# Design review: a nanobody against Gar1

The target was Gar1, a component of the H/ACA RNA-protein complex, from Methanococcaceae: MGVIILKKVKLLHRTPKGKLIGITSVQPQINSFVFFKDGKKKIGKIYDIFGPANKPYVKIIPLNDSTAESALKSQEAYISNEDKKRRNKRDSGKRFGKK

The starting binder was a nanobody (VHH): QVQLQESGGGLVQAGGSLTLSCAVSGLISSVQAVGWFRQAPGKEREFVAAITLVVGFAYYTDSVKGRFTISRDNAKNTVFLQMNSLKPEDTAVYYCAAIQGDNDEIIIRPNGFGYWGQGTQVTVSS

Backbone model:
Amino acid sequence: MGVIILKKVKLLHRTPKGKLIGITSVQPQINSFVFFKDGKKKIGKIYDIFGPANKPYVKIIPLNDSTAESALKSQEAYISNEDKKRRNKRDSGKRFGKK
Amino acid sequence: QVQLQESGGGLVQAGGSLTLSCAVSGLISSVQAVGWFRQAPGKEREFVAAITLVVGFAYYTDSVKGRFTISRDNAKNTVFLQMNSLKPEDTAVYYCAAIQGDNDEIIIRPNGFGYWGQGTQVTVSS
């Protein structure tokens, strides 16, 4: 088993183009997946990161408009360093994107 | 300040099923994740599965994927390990364990589990 890291993000609003804006206290990776609090449903993926390094803003491409609206209502989401679609191939050697 | 108590172990035939329970008490709000480990006689303790309590993300060692399911009931502060298609190689003492910390960044690593239950024996006969 490698190291698994989950980063909390607070969802703030949508852009006119339909993307989600969130804020986090920990620098995520672009293309990381974002999940609802229940850990099962995917919200979308990190498209862009901007703002201060210690309190970055993230722009998220949601799966669809309905998912984005549900995510805003829940306000909290989680960014995983592990791609939930890709199974852990082995406990050691798994890449998680940061330490 | 966090206490863990396992239950549900026993003797079962190969191909059978068991459900283990881990009751969590004490300073529950500080618990980020609960995991299951197992130790067979003469072997090192190995990771089996873990679940994050606030988020519900589940992780498994390769040898149990598709056969074991970890779940939680936050209302009862209990974590379950459903073990299906059991093999003699699954025979071990199973321990639940917890990681304490805040929820801004949840980090799961084998040496991060600081609280341990007493263990429950699972024996799978061939």
């Amino acid at each position: 088993m490698g190291v698994i890291i989950l980063k909390k993000v607070k969802l703030l609003h949508r852009t006119p183009k339909g993307k989600l804006i969130g804020i986090t206290s920990v620098q995520p990776q672009i293309n990381s997946f974002v999940f609802f609090k229940d850990g099962k449903k995917k919200i979308g993926k990190i498209y862009d990161i901007f703002g201060p390094a210690n309190k970055p803003y993230v722009k998220i491409i949601p799966l669809n408009d309905s998912t984005a609206e549900s995510a805003l209502k829940s306000q909290e989401a989680y960014i995983s360093n592990e791609d939930k679609k890709r199974r852990n191939k082995r406990d050691s050697g798994k890449r998680f994107g940061k330490k | 300040q966090v206490q863990l108590q396992e239950s549900g172990g026993g003797l079962v035939q190969a191909g059978g099923s068991l459900t283990l329970s881990c009751a969590v008490s004490g300073l529950i709000s500080s618990v980020q994740a609960v995991g299951w480990f197992r130790q067979a006689p003469g072997k090192e303790r190995e990771f089996v599965a873990a679940i994050t309590l606030v988020v519900g993300f589940a992780y498994y060692t390769d040898s149990v994927k598709g056969r074991f399911t970890i779940s939680r009931d936050n209302a009862k502060n209990t974590v379950f390990l459903q073990m299906n298609s059991l093999k003699p190689e699954d025979t071990a003492v199973y321990y639940c364990a917890a990681i304490q910390g805040d929820n801004d960044e949840i980090i799961i690593r084998p040496n991060g589990f600081g609280y341990w239950g007493q263990g429950t024996q699972v024996t799978v006969s061939s």

The site combined Gar1's N-terminal residues and strand, M1 to K8, with nearby residues including V26, F35 to G39 and Y78. The binder's CDR3 ran along that strand, making backbone hydrogen bonds from D104, I106 and I108 to Gar1's K8, L6 and I4. CDR2 lay against Gar1's I4, L6, F35, K37, G39 and Y78, and the binder's framework residue F47 met Gar1's M1.

All structures and binding outcomes here were computed, and none was measured. Mutations are always in the binder, and numbering runs sequentially along each chain rather than following an antibody scheme.

## Trial 1: N103Y

The N103Y variant was predicted to bind more weakly than the starting design and was dropped. The CDR3 asparagine had only grazed Gar1's K8 and Y78, and with tyrosine the complex could not be modelled reliably. Such faint contacts explain little, though the larger ring may have disturbed the loop.

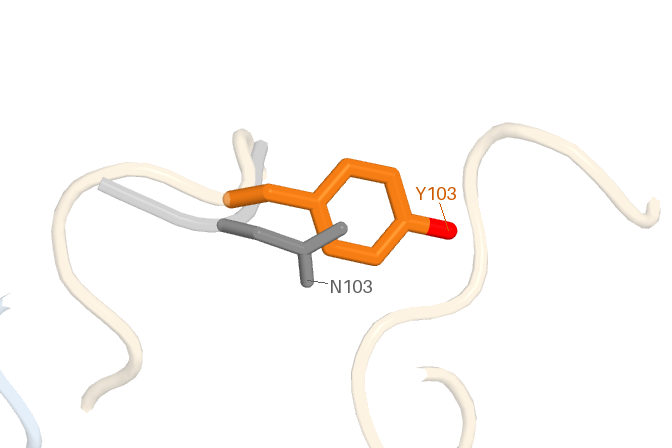
N103Y is shown with the old side chain in gray and the new one in orange; target residues, blue in these close-ups, are too distant to appear. Dashes in these pictures mark polar contacts in a single prediction; the description keeps to bonds found in a majority of the models.

## Trial 2: E105M and I106A

Predicted affinity following E105M and I106A was far lower, so the starting design stayed. The binder's E105 had rested on Gar1's I5 and V26, while its I106 both hydrogen-bonded to and packed against Gar1's L6. The variant had no dependable pose. Losing a charge, losing hydrophobic bulk, or both could have been responsible.

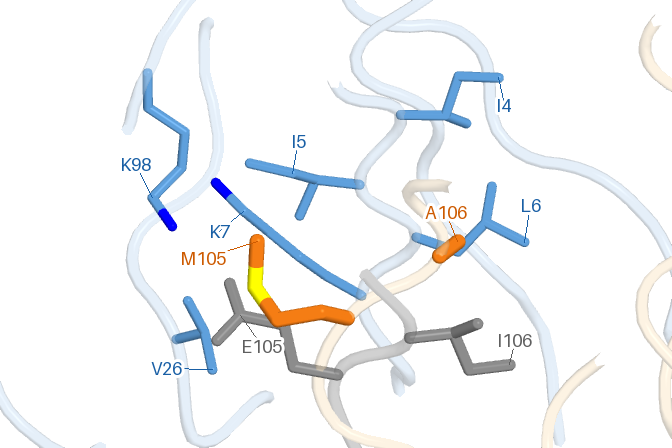
E105M and I106A are laid onto the earlier pose, near Gar1's I5, L6, K7 and V26.

## Trial 3: Y59R and I106F

The Y59R and I106F variant lost much of its predicted affinity and was discarded. The original side chains had covered Gar1's I4 and L6 respectively, and the new binding geometry was uncertain. Arginine brought charge to a hydrophobic contact, while phenylalanine replaced a strand-favoring branched residue with a wide ring. Either may have fitted poorly.

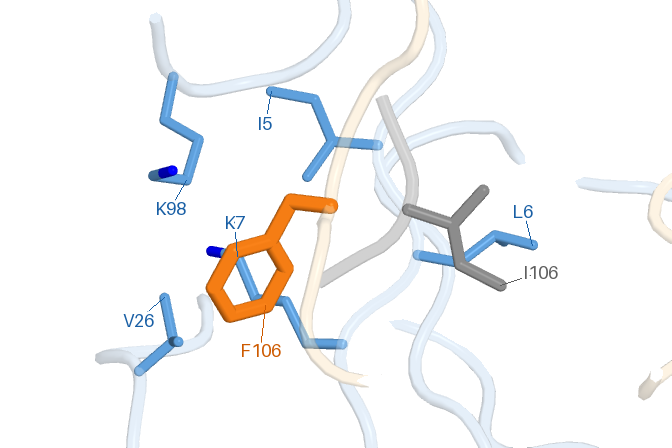
I106F is laid onto the earlier pose, near Gar1's I5, L6 and K7.

## Trial 4: E105R

For predicted binding, E105R was detrimental, and the starting design remained the best so far. The glutamate's contacts with Gar1's I5 and V26 gave way to an uncertain pose. Gar1's K7 lay nearby, so charge repulsion was a plausible cause.

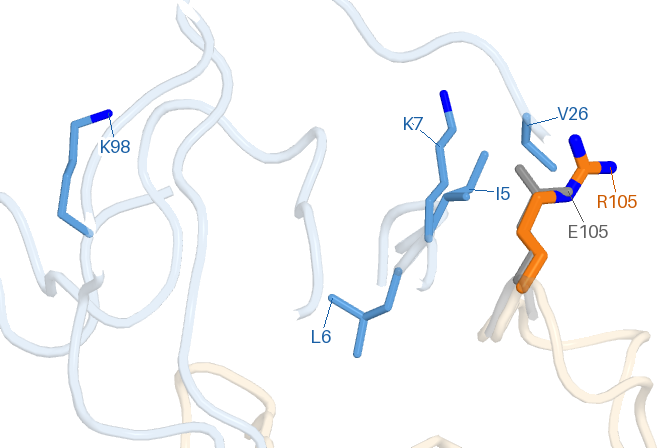
E105R is shown near Gar1's I5, K7 and V26.

## Trial 5: G56A and D104N

The G56A and D104N variant was a stronger predicted binder and became the best design so far. In CDR2, G56 had just brushed Gar1's D38, whereas A56 made a backbone hydrogen bond to Gar1's K37. In CDR3, N104 kept the aspartate's backbone bond to Gar1's K8 while shedding its charge. The new bond may have helped, but neither mutation was tested alone.

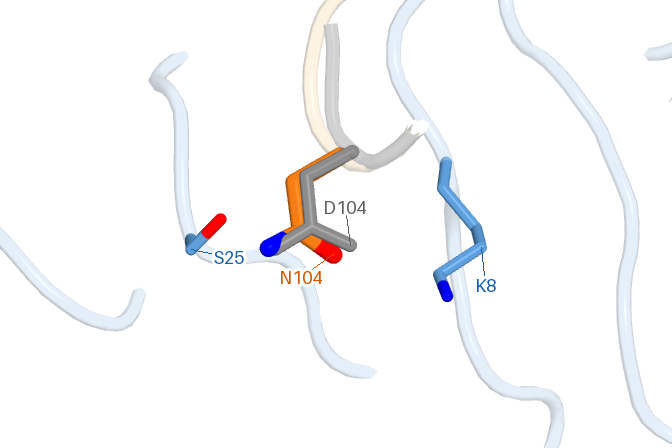
D104N is shown beside Gar1's K8 and S25.

## Trial 6: Q32V

Predicted affinity following Q32V was higher, and the mutation was carried forward. Neither glutamine nor valine at this CDR1 position made lasting contact with Gar1, and the bond from the binder's A56 to Gar1's K37 disappeared. The contacts did not explain the gain, which may have come indirectly through the binder's loop conformations.

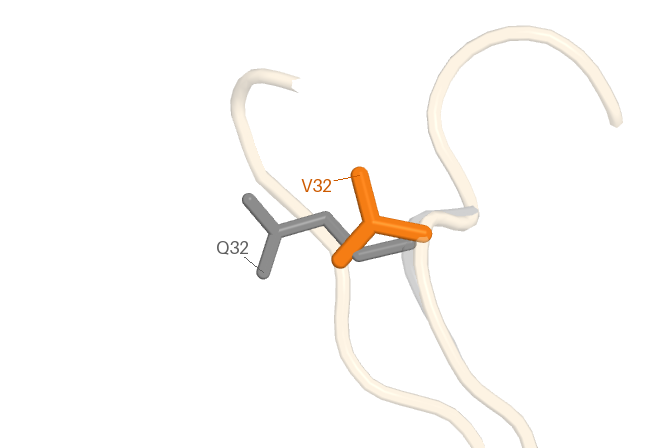
Q32V is shown with the old binder laid onto the new pose and no target residue close enough to draw.

## Trial 7: V55D and E105W

The V55D and E105W variant lost a great deal of predicted affinity and was set aside. The binder's V55 had sat against Gar1's K37 and Y78, and its E105 by then lay on Gar1's K7 and V26. No reliable pose emerged. Partly burying an aspartate beside an aromatic ring could have been costly, as could replacing an acid beside lysine with bulky tryptophan.

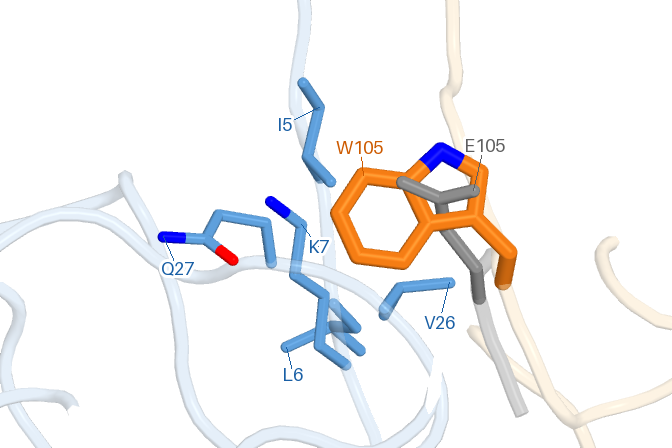
E105W is laid onto the earlier pose, near Gar1's K7, V26 and Q27.

## Trial 8: I106V and N111D

I106V with N111D was detrimental to predicted binding, and neither was kept. V106 retained the backbone bond to Gar1's L6 but lost the isoleucine's packing there, and the binder's I107 lost contact with Gar1's I5. Position 111 had no steady contact in either form. Looser packing was a possible cause, though the added charge could also have mattered.

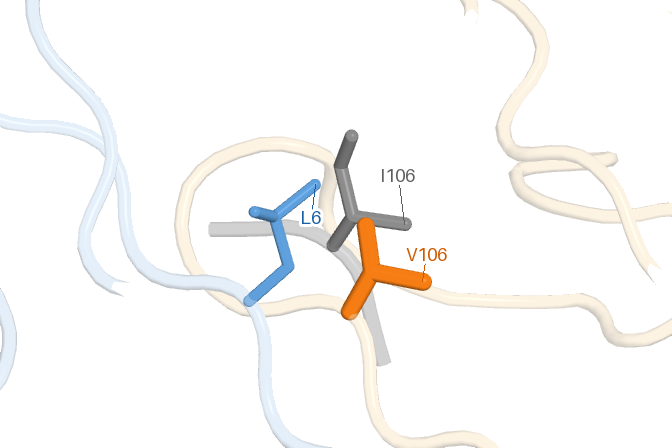
I106V is shown beside Gar1's L6.

## Trial 9: T52L and E105V

Set against the best design so far, the T52L and E105V variant was a weaker predicted binder and was dropped. The binder's T52 had packed against Gar1's L6, which leucine only skimmed. V105 still met Gar1's V26 but no longer its K7. The binder's A56 regained its bond to Gar1's K37 and settled against the adjacent D38, which apparently did not compensate.

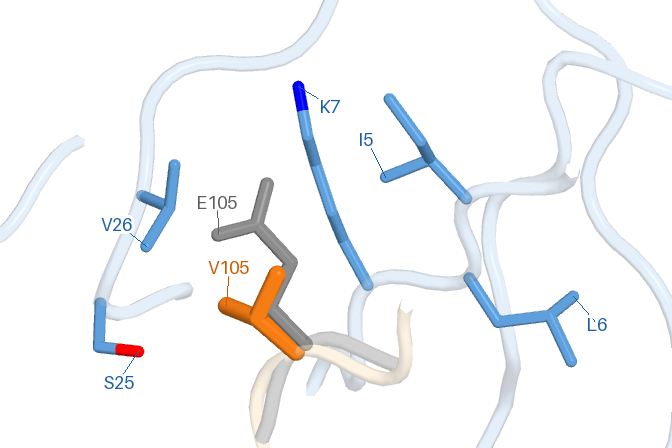
E105V is shown near Gar1's K7, S25 and V26.

## Trial 10: I107M and I108T

Predicted affinity following I107M and I108T was far lower, and both were rejected. The binder's I107 had covered Gar1's I5, while its I108 packed on Gar1's M1 and I4 and hydrogen-bonded to the latter's backbone. The variant could not be placed with confidence. Flexible methionine and smaller, polar threonine may have suited this hydrophobic strand less well.

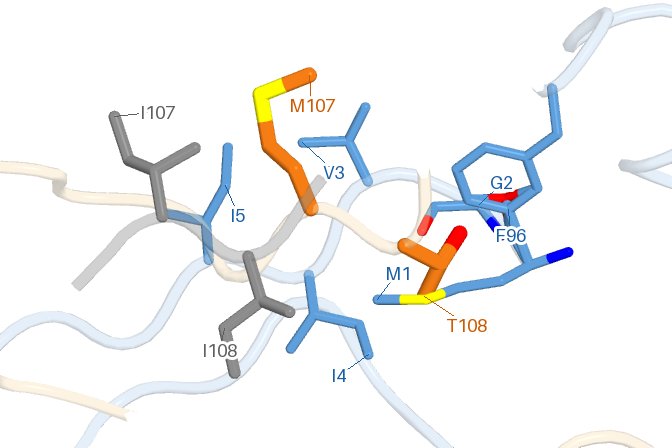
I107M and I108T are laid onto the earlier pose, along Gar1's M1 to I5.

## Trial 11: Y59S and E105D

The Y59S and E105D variant lost predicted affinity by a wide margin and was discarded. Serine hardly reached Gar1's I4, which the tyrosine had covered. D105 kept the contact with Gar1's V26 and turned packing against its K7 into a salt bridge. The missing ring was a plausible culprit, although the shorter acid may have contributed despite its new interaction.

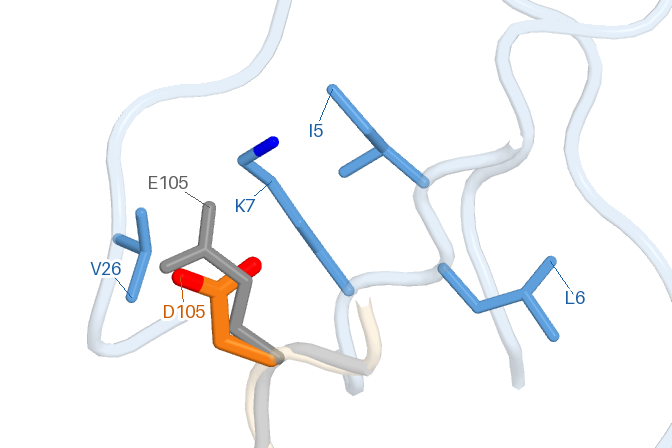
E105D is shown near Gar1's K7 and V26.

## Trial 12: N104T and E105Y

N104T with E105Y was strongly detrimental to predicted binding, and neither was retained. T104 preserved the backbone bond to Gar1's K8 and added packing there. Y105 spread from Gar1's K7 and V26 onto its I5, while the binder's I107 lost contact with that same I5. The broader contact did not explain the loss; removing the negative charge beside Gar1's K7 may have played a part.

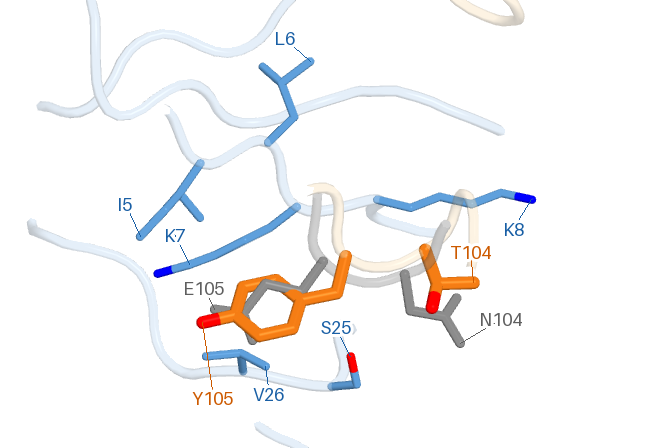
N104T and E105Y are shown near Gar1's I5, K7, K8 and V26.

## Trial 13: V55A and P110N

The V55A and P110N variant was a stronger predicted binder and became the best design so far. Alanine kept the valine's contacts with Gar1's K37 and Y78, and N110 reached Gar1's M1, where proline had made no steady contact. The binder's A56 recovered its bond to Gar1's K37, while its I107 left Gar1's I5. A closer CDR2 approach or a freer CDR3 backbone could have produced the gain.

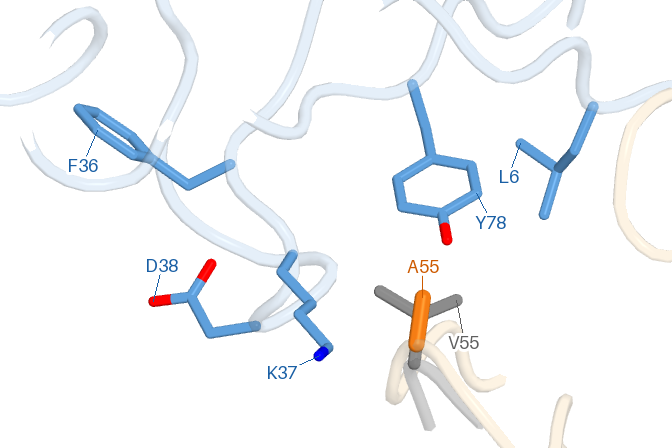
V55A is shown near Gar1's K37, D38 and Y78.

## Trial 14: F57T

Predicted affinity following F57T was far lower, so phenylalanine stayed. Its ring had lain against Gar1's L6, F35, G39 and Y78, and with threonine no convincing pose remained. A small polar side chain probably could not fill this largely hydrophobic patch. As a lone mutation, this was direct evidence for the ring's importance in the model.

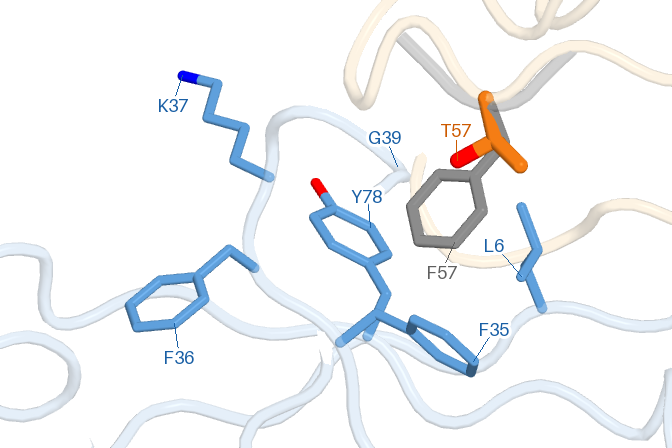
F57T is laid onto the earlier pose, among Gar1's L6, F35, G39 and Y78.

## Trial 15: V32Q and N111G

The V32Q and N111G variant lost considerable predicted affinity and was rejected. Neither position held a steady contact with Gar1 before or after, so the interface offered no explanation. The result agreed with the earlier preference for V32, but glycine could also have loosened CDR3.

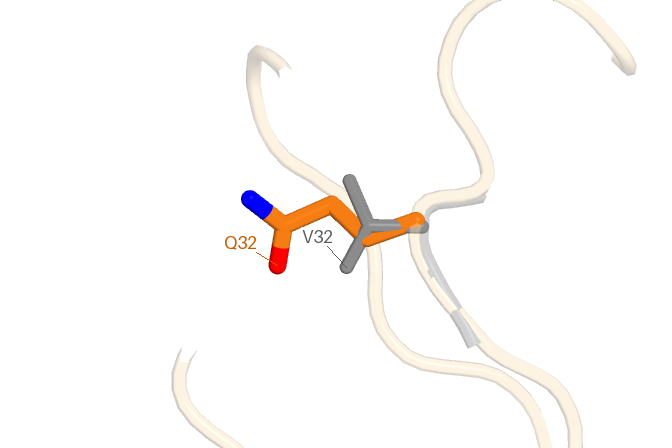
V32Q is shown with no target residue near enough to appear.

## Trial 16: T52V and A56G

T52V with A56G was beneficial for predicted binding, and both were carried forward. The binder's T52 by then only grazed Gar1's L6, as did the similarly shaped, nonpolar valine. The restored glycine gave up packing on Gar1's D38 but kept the backbone bond to its K37, which therefore did not require alanine. No new contact accounted for the gain, and the credit could not be divided.

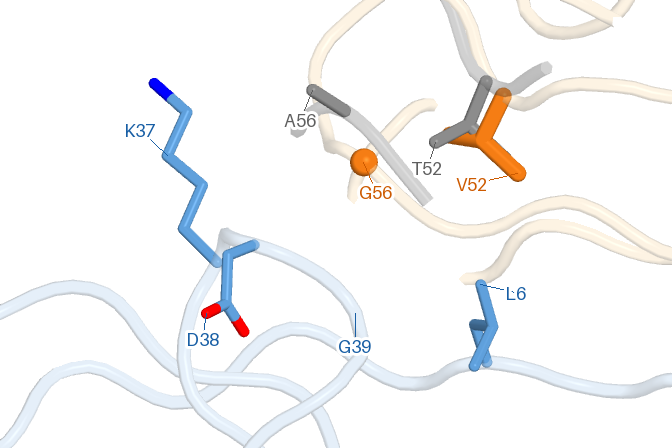
T52V and A56G are shown near Gar1's L6, K37, D38 and G39.

## Trial 17: A55Y and G56I

Against the best design so far, the A55Y and G56I variant was a far weaker predicted binder and was dropped. Y55 kept contact with Gar1's Y78 but lost its K37. I56 lost the backbone bond to Gar1's K37 and only brushed the neighboring D38. The binder's E105 and I107 regained contact with Gar1's I5, but the added bulk probably kept CDR2 from seating closely.

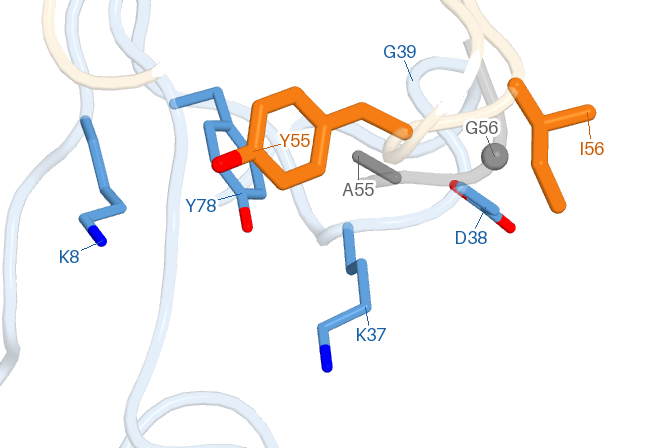
A55Y and G56I are shown near Gar1's K37, D38 and Y78.

## The final design

The best design overall came from trial 16: QVQLQESGGGLVQAGGSLTLSCAVSGLISSVVAVGWFRQAPGKEREFVAAIVLVAGFAYYTDSVKGRFTISRDNAKNTVFLQMNSLKPEDTAVYYCAAIQGDNNEIIIRNNGFGYWGQGTQVTVSS

It carried Q32V, T52V, V55A, D104N and P110N, and was predicted to bind far better than the start, with a confidently modelled interface. In that model, the binder's N110 no longer packed on Gar1's M1, while its R109 lay against Gar1's V3.

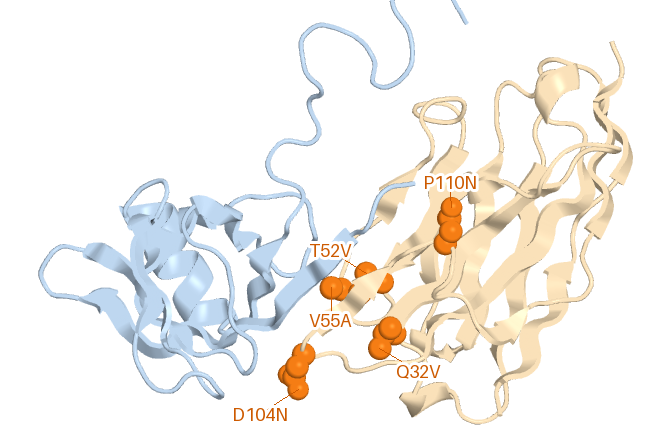
The final complex is shown with Gar1 in pale blue, the binder in pale orange and side chains differing from the start as orange spheres.

## What Gar1 wants from a binder

The predictions favored a CDR3 paired with Gar1's N-terminal strand, through backbone bonds from binder positions 104, 106 and 108 to Gar1's K8, L6 and I4. They favored keeping isoleucine at 106 to 108, although these were only changed in paired mutations. Glutamate at 105, against Gar1's K7 and V26, was never bettered. Every variant replacing it fared worse, but only arginine was tested alone.

In CDR2, the models favored the F57 ring against Gar1's L6, F35, G39 and Y78 and, less conclusively, the Y59 ring over Gar1's I4 and E82. Small residues at binder positions 55 and 56 suited the surface around Gar1's K37. Valine at binder position 32 helped without steady target contact, while V52, N104 and N110 were supported only in combination.

The predictions argued against shrinking those aromatic side chains, crowding binder positions 55 and 56, or placing tyrosine at 103 or arginine at 105. An added salt bridge or wider packing was no guarantee of better predicted binding.